User: The target is a YdhG-like domain-containing protein from the Terrabacteria group, possibly just one domain of it, and the binder is a 63-residue minibinder.

Target sequence: MEKYNSFEEYIKPQSQRGREMLIELRSLILEAAPNVIESMGYGSPAFDLIPNAKLNDKIMLGGFKNHVSFYPHKDTIKVFKEELIPYKVLESTIQFSYKKDIPKDLVKRMVIHRFNKVNQK

Starting binder: QKDPKEKKEFVDKIAKSLEKGGMSGTIALLYAHNMGKKYLTKKEKKKLLKILEELAEKEAENN

Backbone model:
């Protein structure tokens, strides 16, 4: 019953800025962790950190009206807490306003951290 | 016109997943945002999203 079956279908109805930022975040995730498997979760693009990943082992992206959300997991957010001060952060997500640039190096380091955390269990 | 049965099933899925701990408030918000237009009127979706935003912010305060 998921509305979107692929990243490309998901970004089609997004605003121009939302699509640009989602594409950039996808590229950063794949660059930082090239072995993730692209999937969908809860109607959003997901990146499986292990085969047959459950929600807890997925990185996810979401497009909203005025921001994109990046879901690197609460454990990773805690590690990067001080660098995330400029951004709106909830329990498991970071909101990147359409008015700001994506912090590319920070995103890649968070993806690497989460990938290593899940795969070093 | 939205089907009342499909609406109930959609809302119930979110509620059950939150109760079982399979979905956090931030993930429920993401899901409702992505899929809500299919099952909810614009007004109903806005109301649900507001409730889920408050839940997600409360979860962040408790961490």
């Amino acid at each position: 019953m998921e509305k979107y079956n692929s990243f490309e279908e998901y970004i089609k109805p997004q605003s121009q800025r939302g699509r640009e930022m989602l594409i950039e975040l996808r590229s950063l995730i794949l660059e930082a962790a090239p072995n993730v498997i692209e999937s969908m979760g809860y109607g959003s693009p997901a990146f499986d950190l292990i085969p047959n990943a459950k929600l807890n082992d997925k990185i996810m992206l979401g497009g909203f009206k005025n921001h994109v959300s990046f879901y690197p997991h609460k454990d990773t957010i805690k590690v990067f807490k001080e660098e995330l001060i400029p951004y709106k952060v909830l329990e498991s997500t970071i909101q990147f306003s359409y008015k700001k640039d994506i912090p590319k190096d920070l995103v890649k380091r968070m993806v690497i951290h989460r990938f290593n955390k899940v795969n070093q269990k | 016109q939205k089907d009342p049965k499909e609406k109930k099933e959609f809302v119930d899925k979110i509620a059950k997943s939150l109760e079982k701990g399979g979905m956090s408030g931030t993930i429920a918000l993401l899901y409702a945002h992505n899929m809500g237009k299919k099952y909810l009127t614009k007004k109903e979706k806005k109301k649900l999203l507001k409730i889920l935003e408050e839940l997600a912010e409360k979860e962040a305060e408790n961490n």

Where does the binder sit?

Advisor: Its second helix lies across target strands carrying S44, M60 and Y71, between loops bearing Y42, F64 and the stretch from K88 to T93. Its third helix also reaches that stretch. All structures and binding changes here are computed predictions, not experimental observations. The starting binder is the baseline until a mutant outperforms it.

User: Should I expect T to M at position 26 to boost binding?

Advisor: No, expect a decline. Binder T26, in the second helix, rests against target L90 and T93 and hydrogen-bonds to S92. The mutant has no reliable pose, but methionine lacks the hydroxyl and may be too long for this spot.

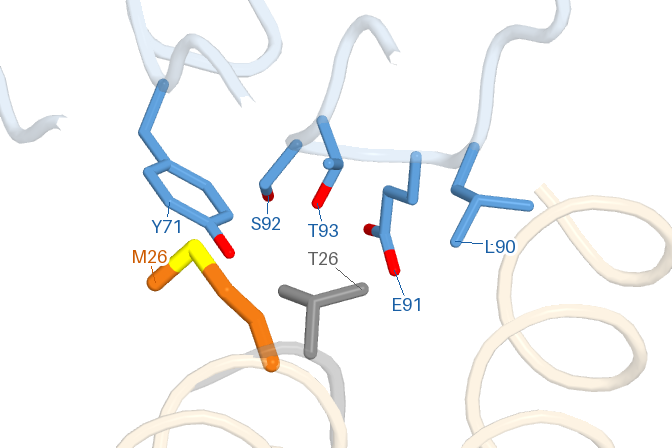
T to M at position 26 near target L90, S92 and T93, with the old side chain gray, the new one orange and target residues blue. Only one of the repeated predictions is pictured each time, with dashes for its possible hydrogen bonds; the text goes by what most predictions agree on, which may be fewer bonds.

User: Does S to K at position 24 leave affinity intact?

Advisor: No, predicted affinity drops. Binder S24, in a loop, only grazes target E91 and S92. Lysine might seem a natural partner for E91, but the mutant cannot be placed with confidence, and the contacts do not explain the loss.

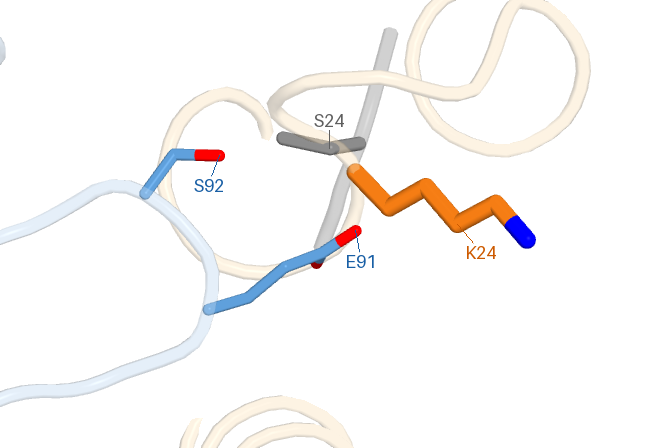
S to K at position 24, beside target E91 and S92.

User: Evaluate the effect of N to T at position 34.

Advisor: No discernible effect on affinity is predicted. Binder N34, in the second helix, hydrogen-bonds to target Y10, S44 and the backbone of Y42 and G43. Threonine keeps the S44 bond and packs against Y4 and G43, which may offset the lost bonds. The baseline keeps N34.

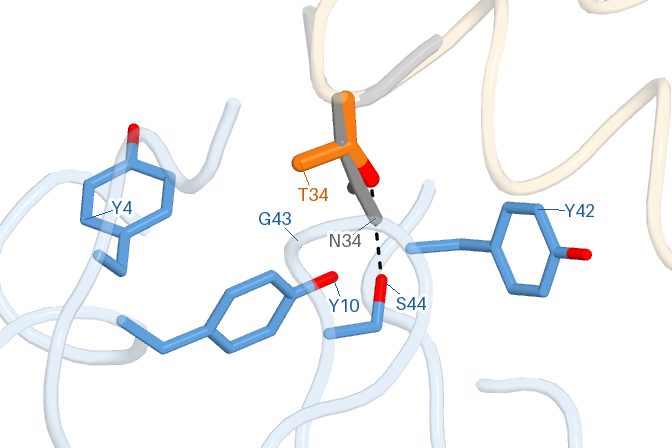
N to T at position 34, among target Y4, Y10, G43 and S44.

User: Should I expect H to Y at position 33 with N to F at position 34 to boost binding?

Advisor: No, expect a steep decline. Binder H33 hydrogen-bonds to the target's G63 backbone and leans on F64. Larger rings could disrupt both that bond and the N34 network, but the pose is uncertain and neither replacement can be blamed individually.

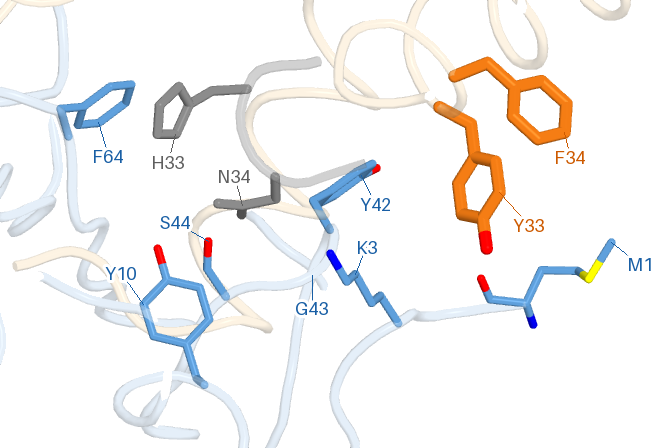
H to Y at position 33 and N to F at position 34, laid onto the baseline pose near target Y10, S44 and F64.

User: Do Y to N at position 31 and E to L at position 59 leave affinity intact?

Advisor: No, modelled affinity drops. Binder Y31, in the second helix, packs against target Y42, while E59, in the third, sits near the like-charged target E91. No dependable pose emerges. Losing the aromatic contact may outweigh any relief from repulsion.

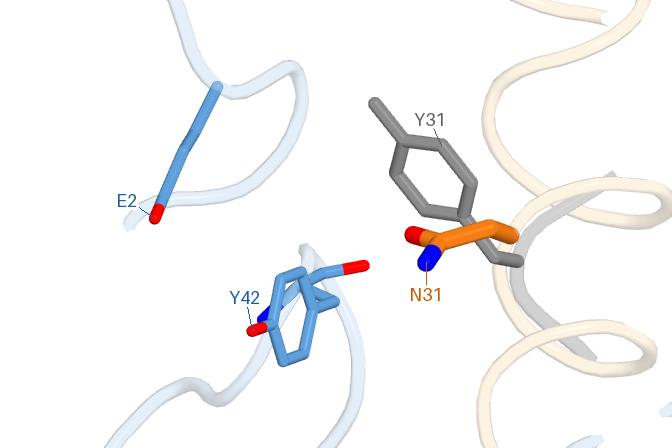
Y to N at position 31, near target E2 and Y42.

User: Evaluate Y to I at position 31 with E to Y at position 59.

Advisor: Predicted affinity decreases, again without a trustworthy pose. Isoleucine is hydrophobic but offers target Y42 no ring. Both pairs remove binder Y31, which suggests it matters, though both also alter position 59.

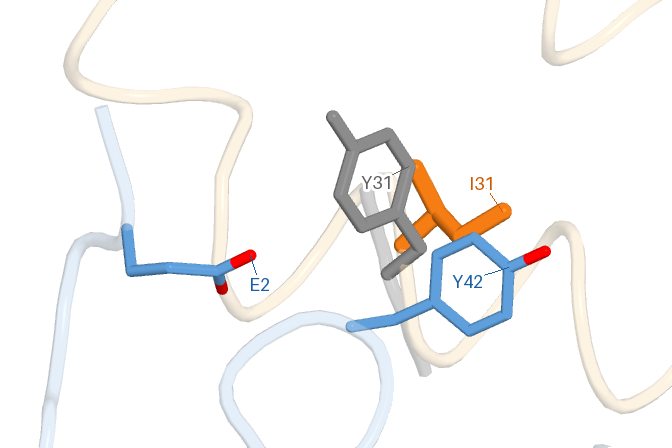
Y to I at position 31, near target E2 and Y42.

User: Should I expect S to D at position 24 to boost binding?

Advisor: Yes, a boost is likely. Where serine only brushed the target, aspartate hydrogen-bonds to S92. That bond apparently outweighs the like charge of target E91 nearby and a lost contact between binder M35 and target E2. D24 joins the baseline.

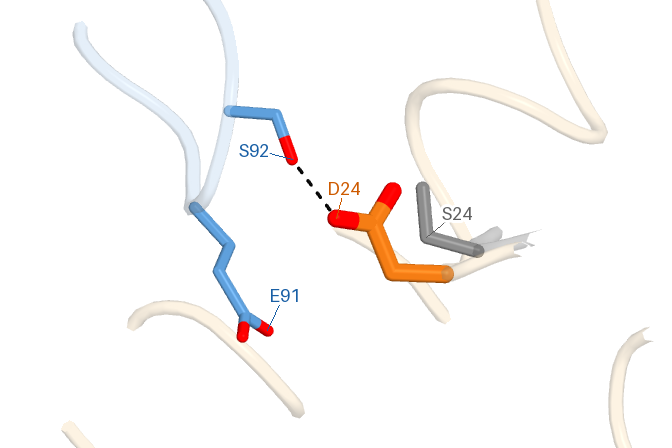
S to D at position 24, beside target E91 and S92.

User: Does L to F at position 30 leave affinity intact?

Advisor: No, predicted affinity drops sharply. Binder L30, in the second helix, nestles among target S44, M60, F64 and Y71. The mutant's placement is unresolved, but a rigid ring probably overfills a space that suits leucine.

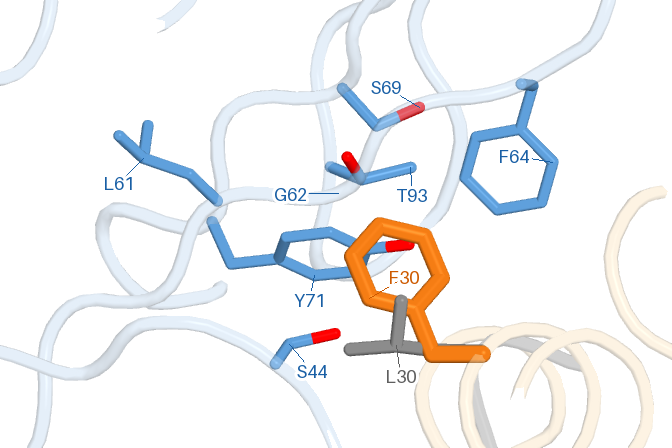
L to F at position 30, laid onto the baseline pose among target S44, F64 and Y71.

User: Evaluate the effect of T to S at position 26.

Advisor: Predicted affinity increases greatly. Serine hydrogen-bonds to the target's S92 backbone and still touches T93, though it leaves L90. Elsewhere, binder D24 now packs against target E91, A56 meets L90, and E53 forms a salt bridge with K88. Shedding a methyl group may let the binder settle closer, consistent with the longer methionine's predicted loss. S26 is carried forward.

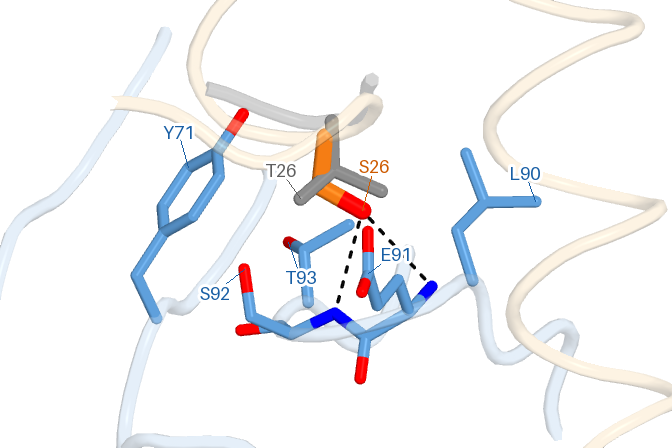
T to S at position 26, near target L90, S92 and T93.

User: Should I expect E to L at position 61 to boost binding?

Advisor: No, expect no change. Neither side chain at this third-helix position makes lasting contact with the target, so the added hydrophobic surface has no partner. The baseline keeps E61.

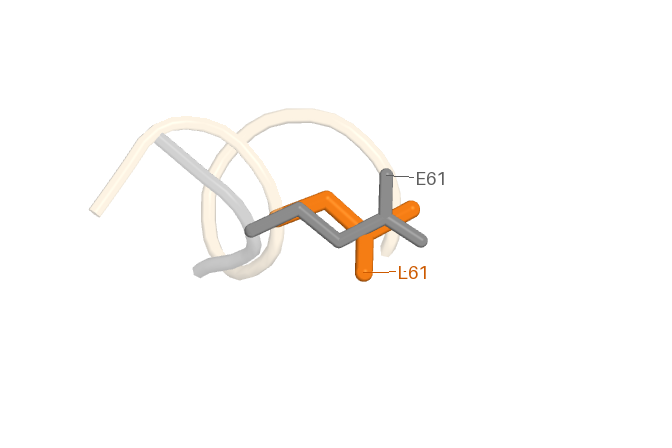
E to L at position 61, with no target residue close enough to draw.

User: Does I to D at position 27 leave affinity intact?

Advisor: No, computed affinity falls steeply. Binder I27, in the second helix, packs against target Y42, L55 and Y71, and aspartate retains only Y42. Binder S26 gains a backbone hydrogen bond to target Y71 and L30 reaches Y42, but these seem poor compensation for putting a charge on a hydrophobic patch.

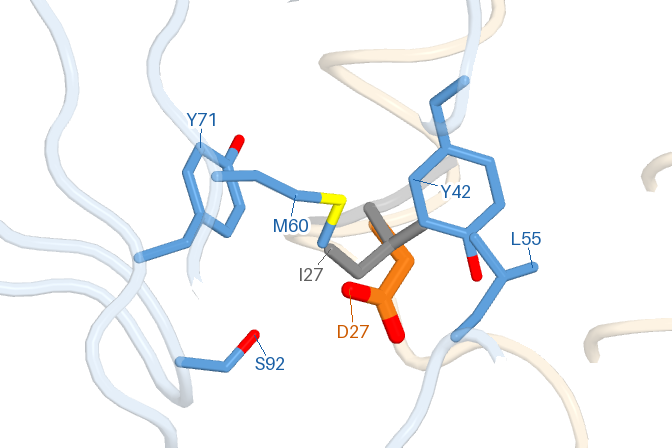
I to D at position 27, among target Y42, L55 and Y71.

User: Evaluate I to W at position 27 with N to Q at position 34.

Advisor: Predicted affinity decreases greatly, and the binding geometry is uncertain. Tryptophan may crowd the patch that isoleucine fits, while the longer glutamine may overshoot asparagine's hydrogen-bond partners. Either or both could be responsible.

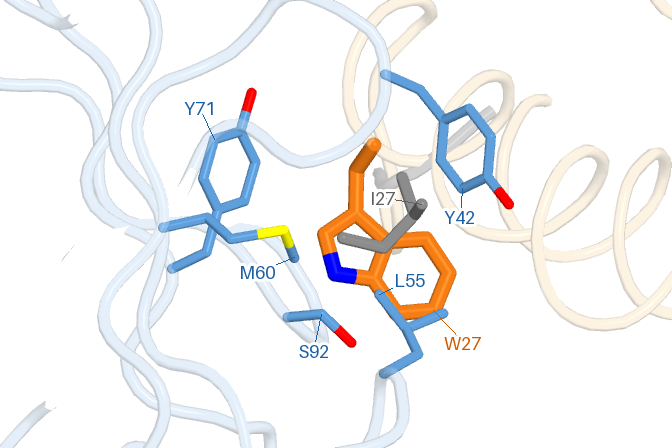
I to W at position 27, among target Y42, L55, M60 and Y71.

User: Should I expect G to T at position 22 with E to Q at position 59 to boost binding?

Advisor: Yes, a boost is likely. Binder G22, in the loop, skims target Y42 and L55, and threonine skims only Y42. Glutamine removes a negative charge beside target E91 and now hardly contacts it. Binder S26 gains a backbone hydrogen bond to target Y71 but leaves T93, while I27 trades L55 for S92. Reduced repulsion is plausible, though neither replacement is tested alone. Both enter the baseline.

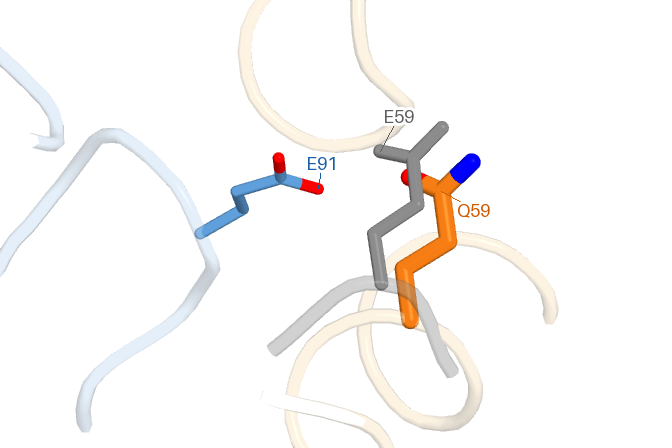
E to Q at position 59, beside target E91.

User: Does A to E at position 60 leave affinity intact?

Advisor: No, predicted affinity drops sharply. Binder A60, in the third helix, sits against target L90. Glutamate touches V89 as well, but brings a charge to these nonpolar residues, and the backbone bond from binder S26 to target Y71 disappears. Its charge or its bulk may unseat the binder.

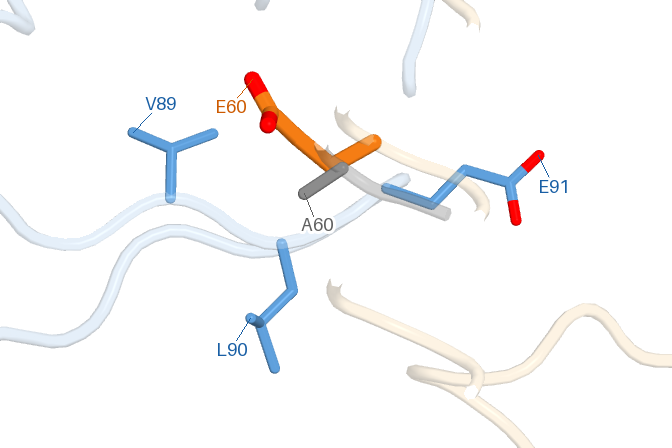
A to E at position 60, near target V89, L90 and E91.

User: Evaluate the effect of D to S at position 24.

Advisor: Predicted affinity decreases greatly. Restoring serine gives up aspartate's hydrogen bond to target S92 and its packing on E91. Binder S26 gains a bond to S92 but loses the one to Y71, and I27 shifts from S92 back to L55. D24 appears to anchor this loop despite its charge.

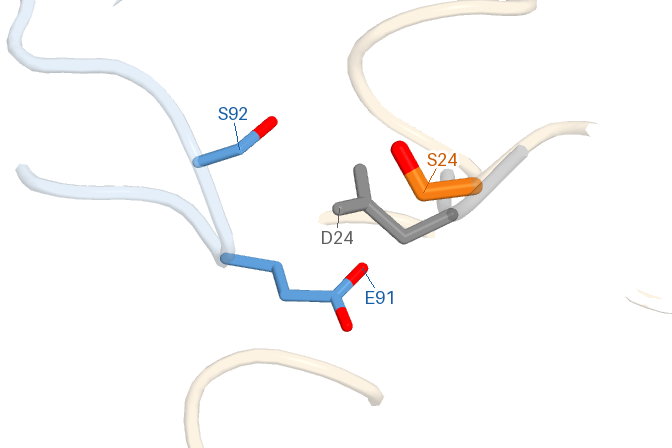
D to S at position 24, beside target E91 and S92.

User: Should I expect M to F at position 35 with A to M at position 56 to boost binding?

Advisor: No, expect a large decline. Binder M35, in the second helix, lightly touches target M1, K3 and G43, whereas phenylalanine presses on Y42 and G43. In the third helix, methionine contacts target L90 as A56 did. Binder G25 gains a backbone bond to target E91, but S26 exchanges its Y71 bond and L90 contact for packing on S92 and T93. The added bulk may shift the binder, though the two effects cannot be separated.

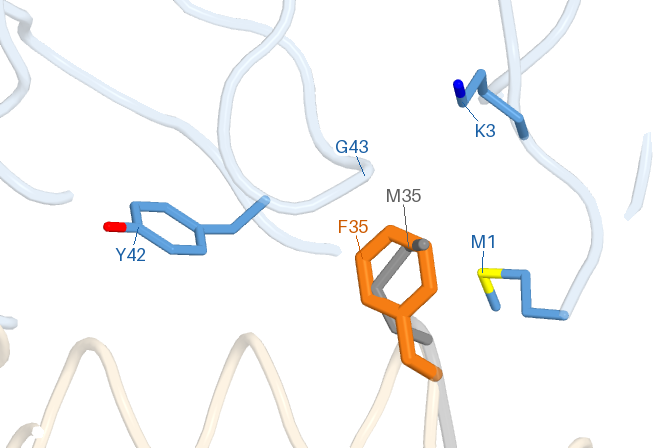
M to F at position 35, near target M1, K3, Y42 and G43.

User: Do N to H at position 34 and A to L at position 56 leave affinity intact?

Advisor: No, modelled affinity falls steeply, with no clear pose. Histidine may not reproduce asparagine's bonds around target G43 and S44, and leucine may crowd target L90. The cause could lie at either position.

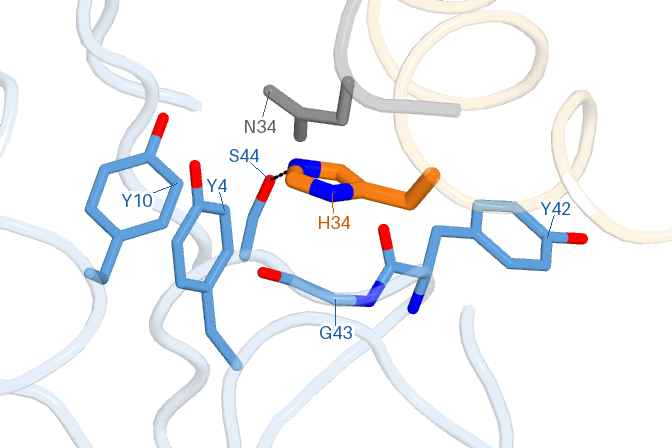
N to H at position 34, among target Y10, Y42, G43 and S44.

User: Evaluate the effect of N to K at position 34.

Advisor: Predicted affinity decreases greatly. The pose is unreliable, but here the loss traces to position 34 alone. Since threonine is tolerated and every mutant with a larger residue here fares much worse, the niche by target Y10, G43 and S44 seems to need a compact polar side chain.

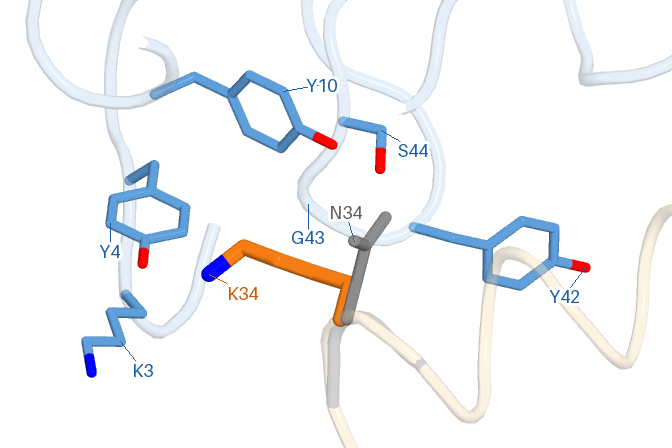
N to K at position 34, among target Y10, Y42, G43 and S44.

User: Should I expect K to W at position 13 with K to F at position 38 to boost binding?

Advisor: Yes, a boost is likely. Neither lysine holds a steady target contact. W13, in the binder's first helix, now packs against target Y42, and F38, in the second, against K3 and Y4. Binder M23 and I27 leave Y42 and N34 loses its bond to that backbone, but I27 regains target L55 and Y31 reaches L55 and M60. The rings probably extend the interface at its edges, though their separate contributions are unknown. Both are kept.

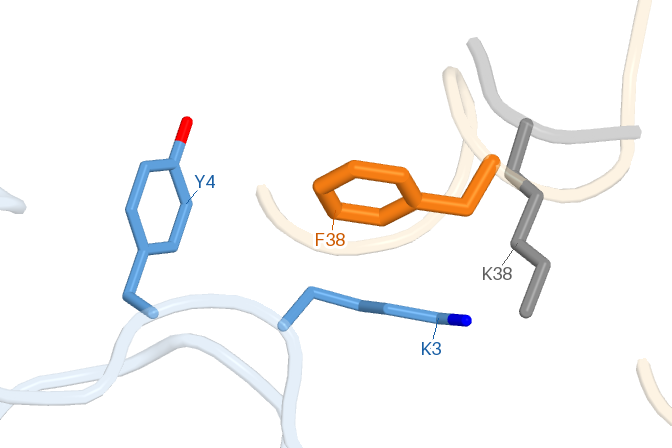
K to F at position 38, beside target K3 and Y4.

User: Which design comes out best overall?

Advisor: That last mutant, which carries W13, T22, D24, S26, F38 and Q59. It is predicted to bind far better than the starting binder, with a confidently modelled interface.

Its sequence: QKDPKEKKEFVDWIAKSLEKGTMDGSIALLYAHNMGKFYLTKKEKKKLLKILEELAEKQAENN

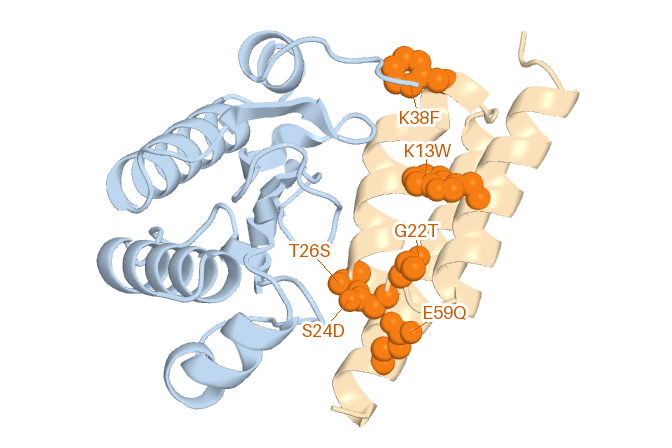
The whole final complex, with the target pale blue, the binder pale orange and side chains that differ from the start as orange spheres.

User: What does this target want from a binder?

Advisor: The predictions favor a closely fitted second helix. Binder I27 and L30 supply medium-sized aliphatic side chains for the surface around target L55, M60, F64 and Y71. Y31 adds a ring against target Y42 and H33 bonds to the G63 backbone, though neither is tested alone. Position 34 needs a compact polar residue, asparagine or threonine, to bond with target S44.

At the target's L90 to T93 loop, the predictions favor aspartate at binder position 24 and serine at 26, both bonding to S92, and alanine at 60 against L90. The aromatic pair W13 and F38 is also favored, as is T22 together with a neutral Q59.

They disfavor negative charge at binder positions 27 and 60, lysine at 24 or 34, and extra bulk at 26, 30 and 34, and possibly at 56. Large rings seem to suit the open edges of this site better than its tight center.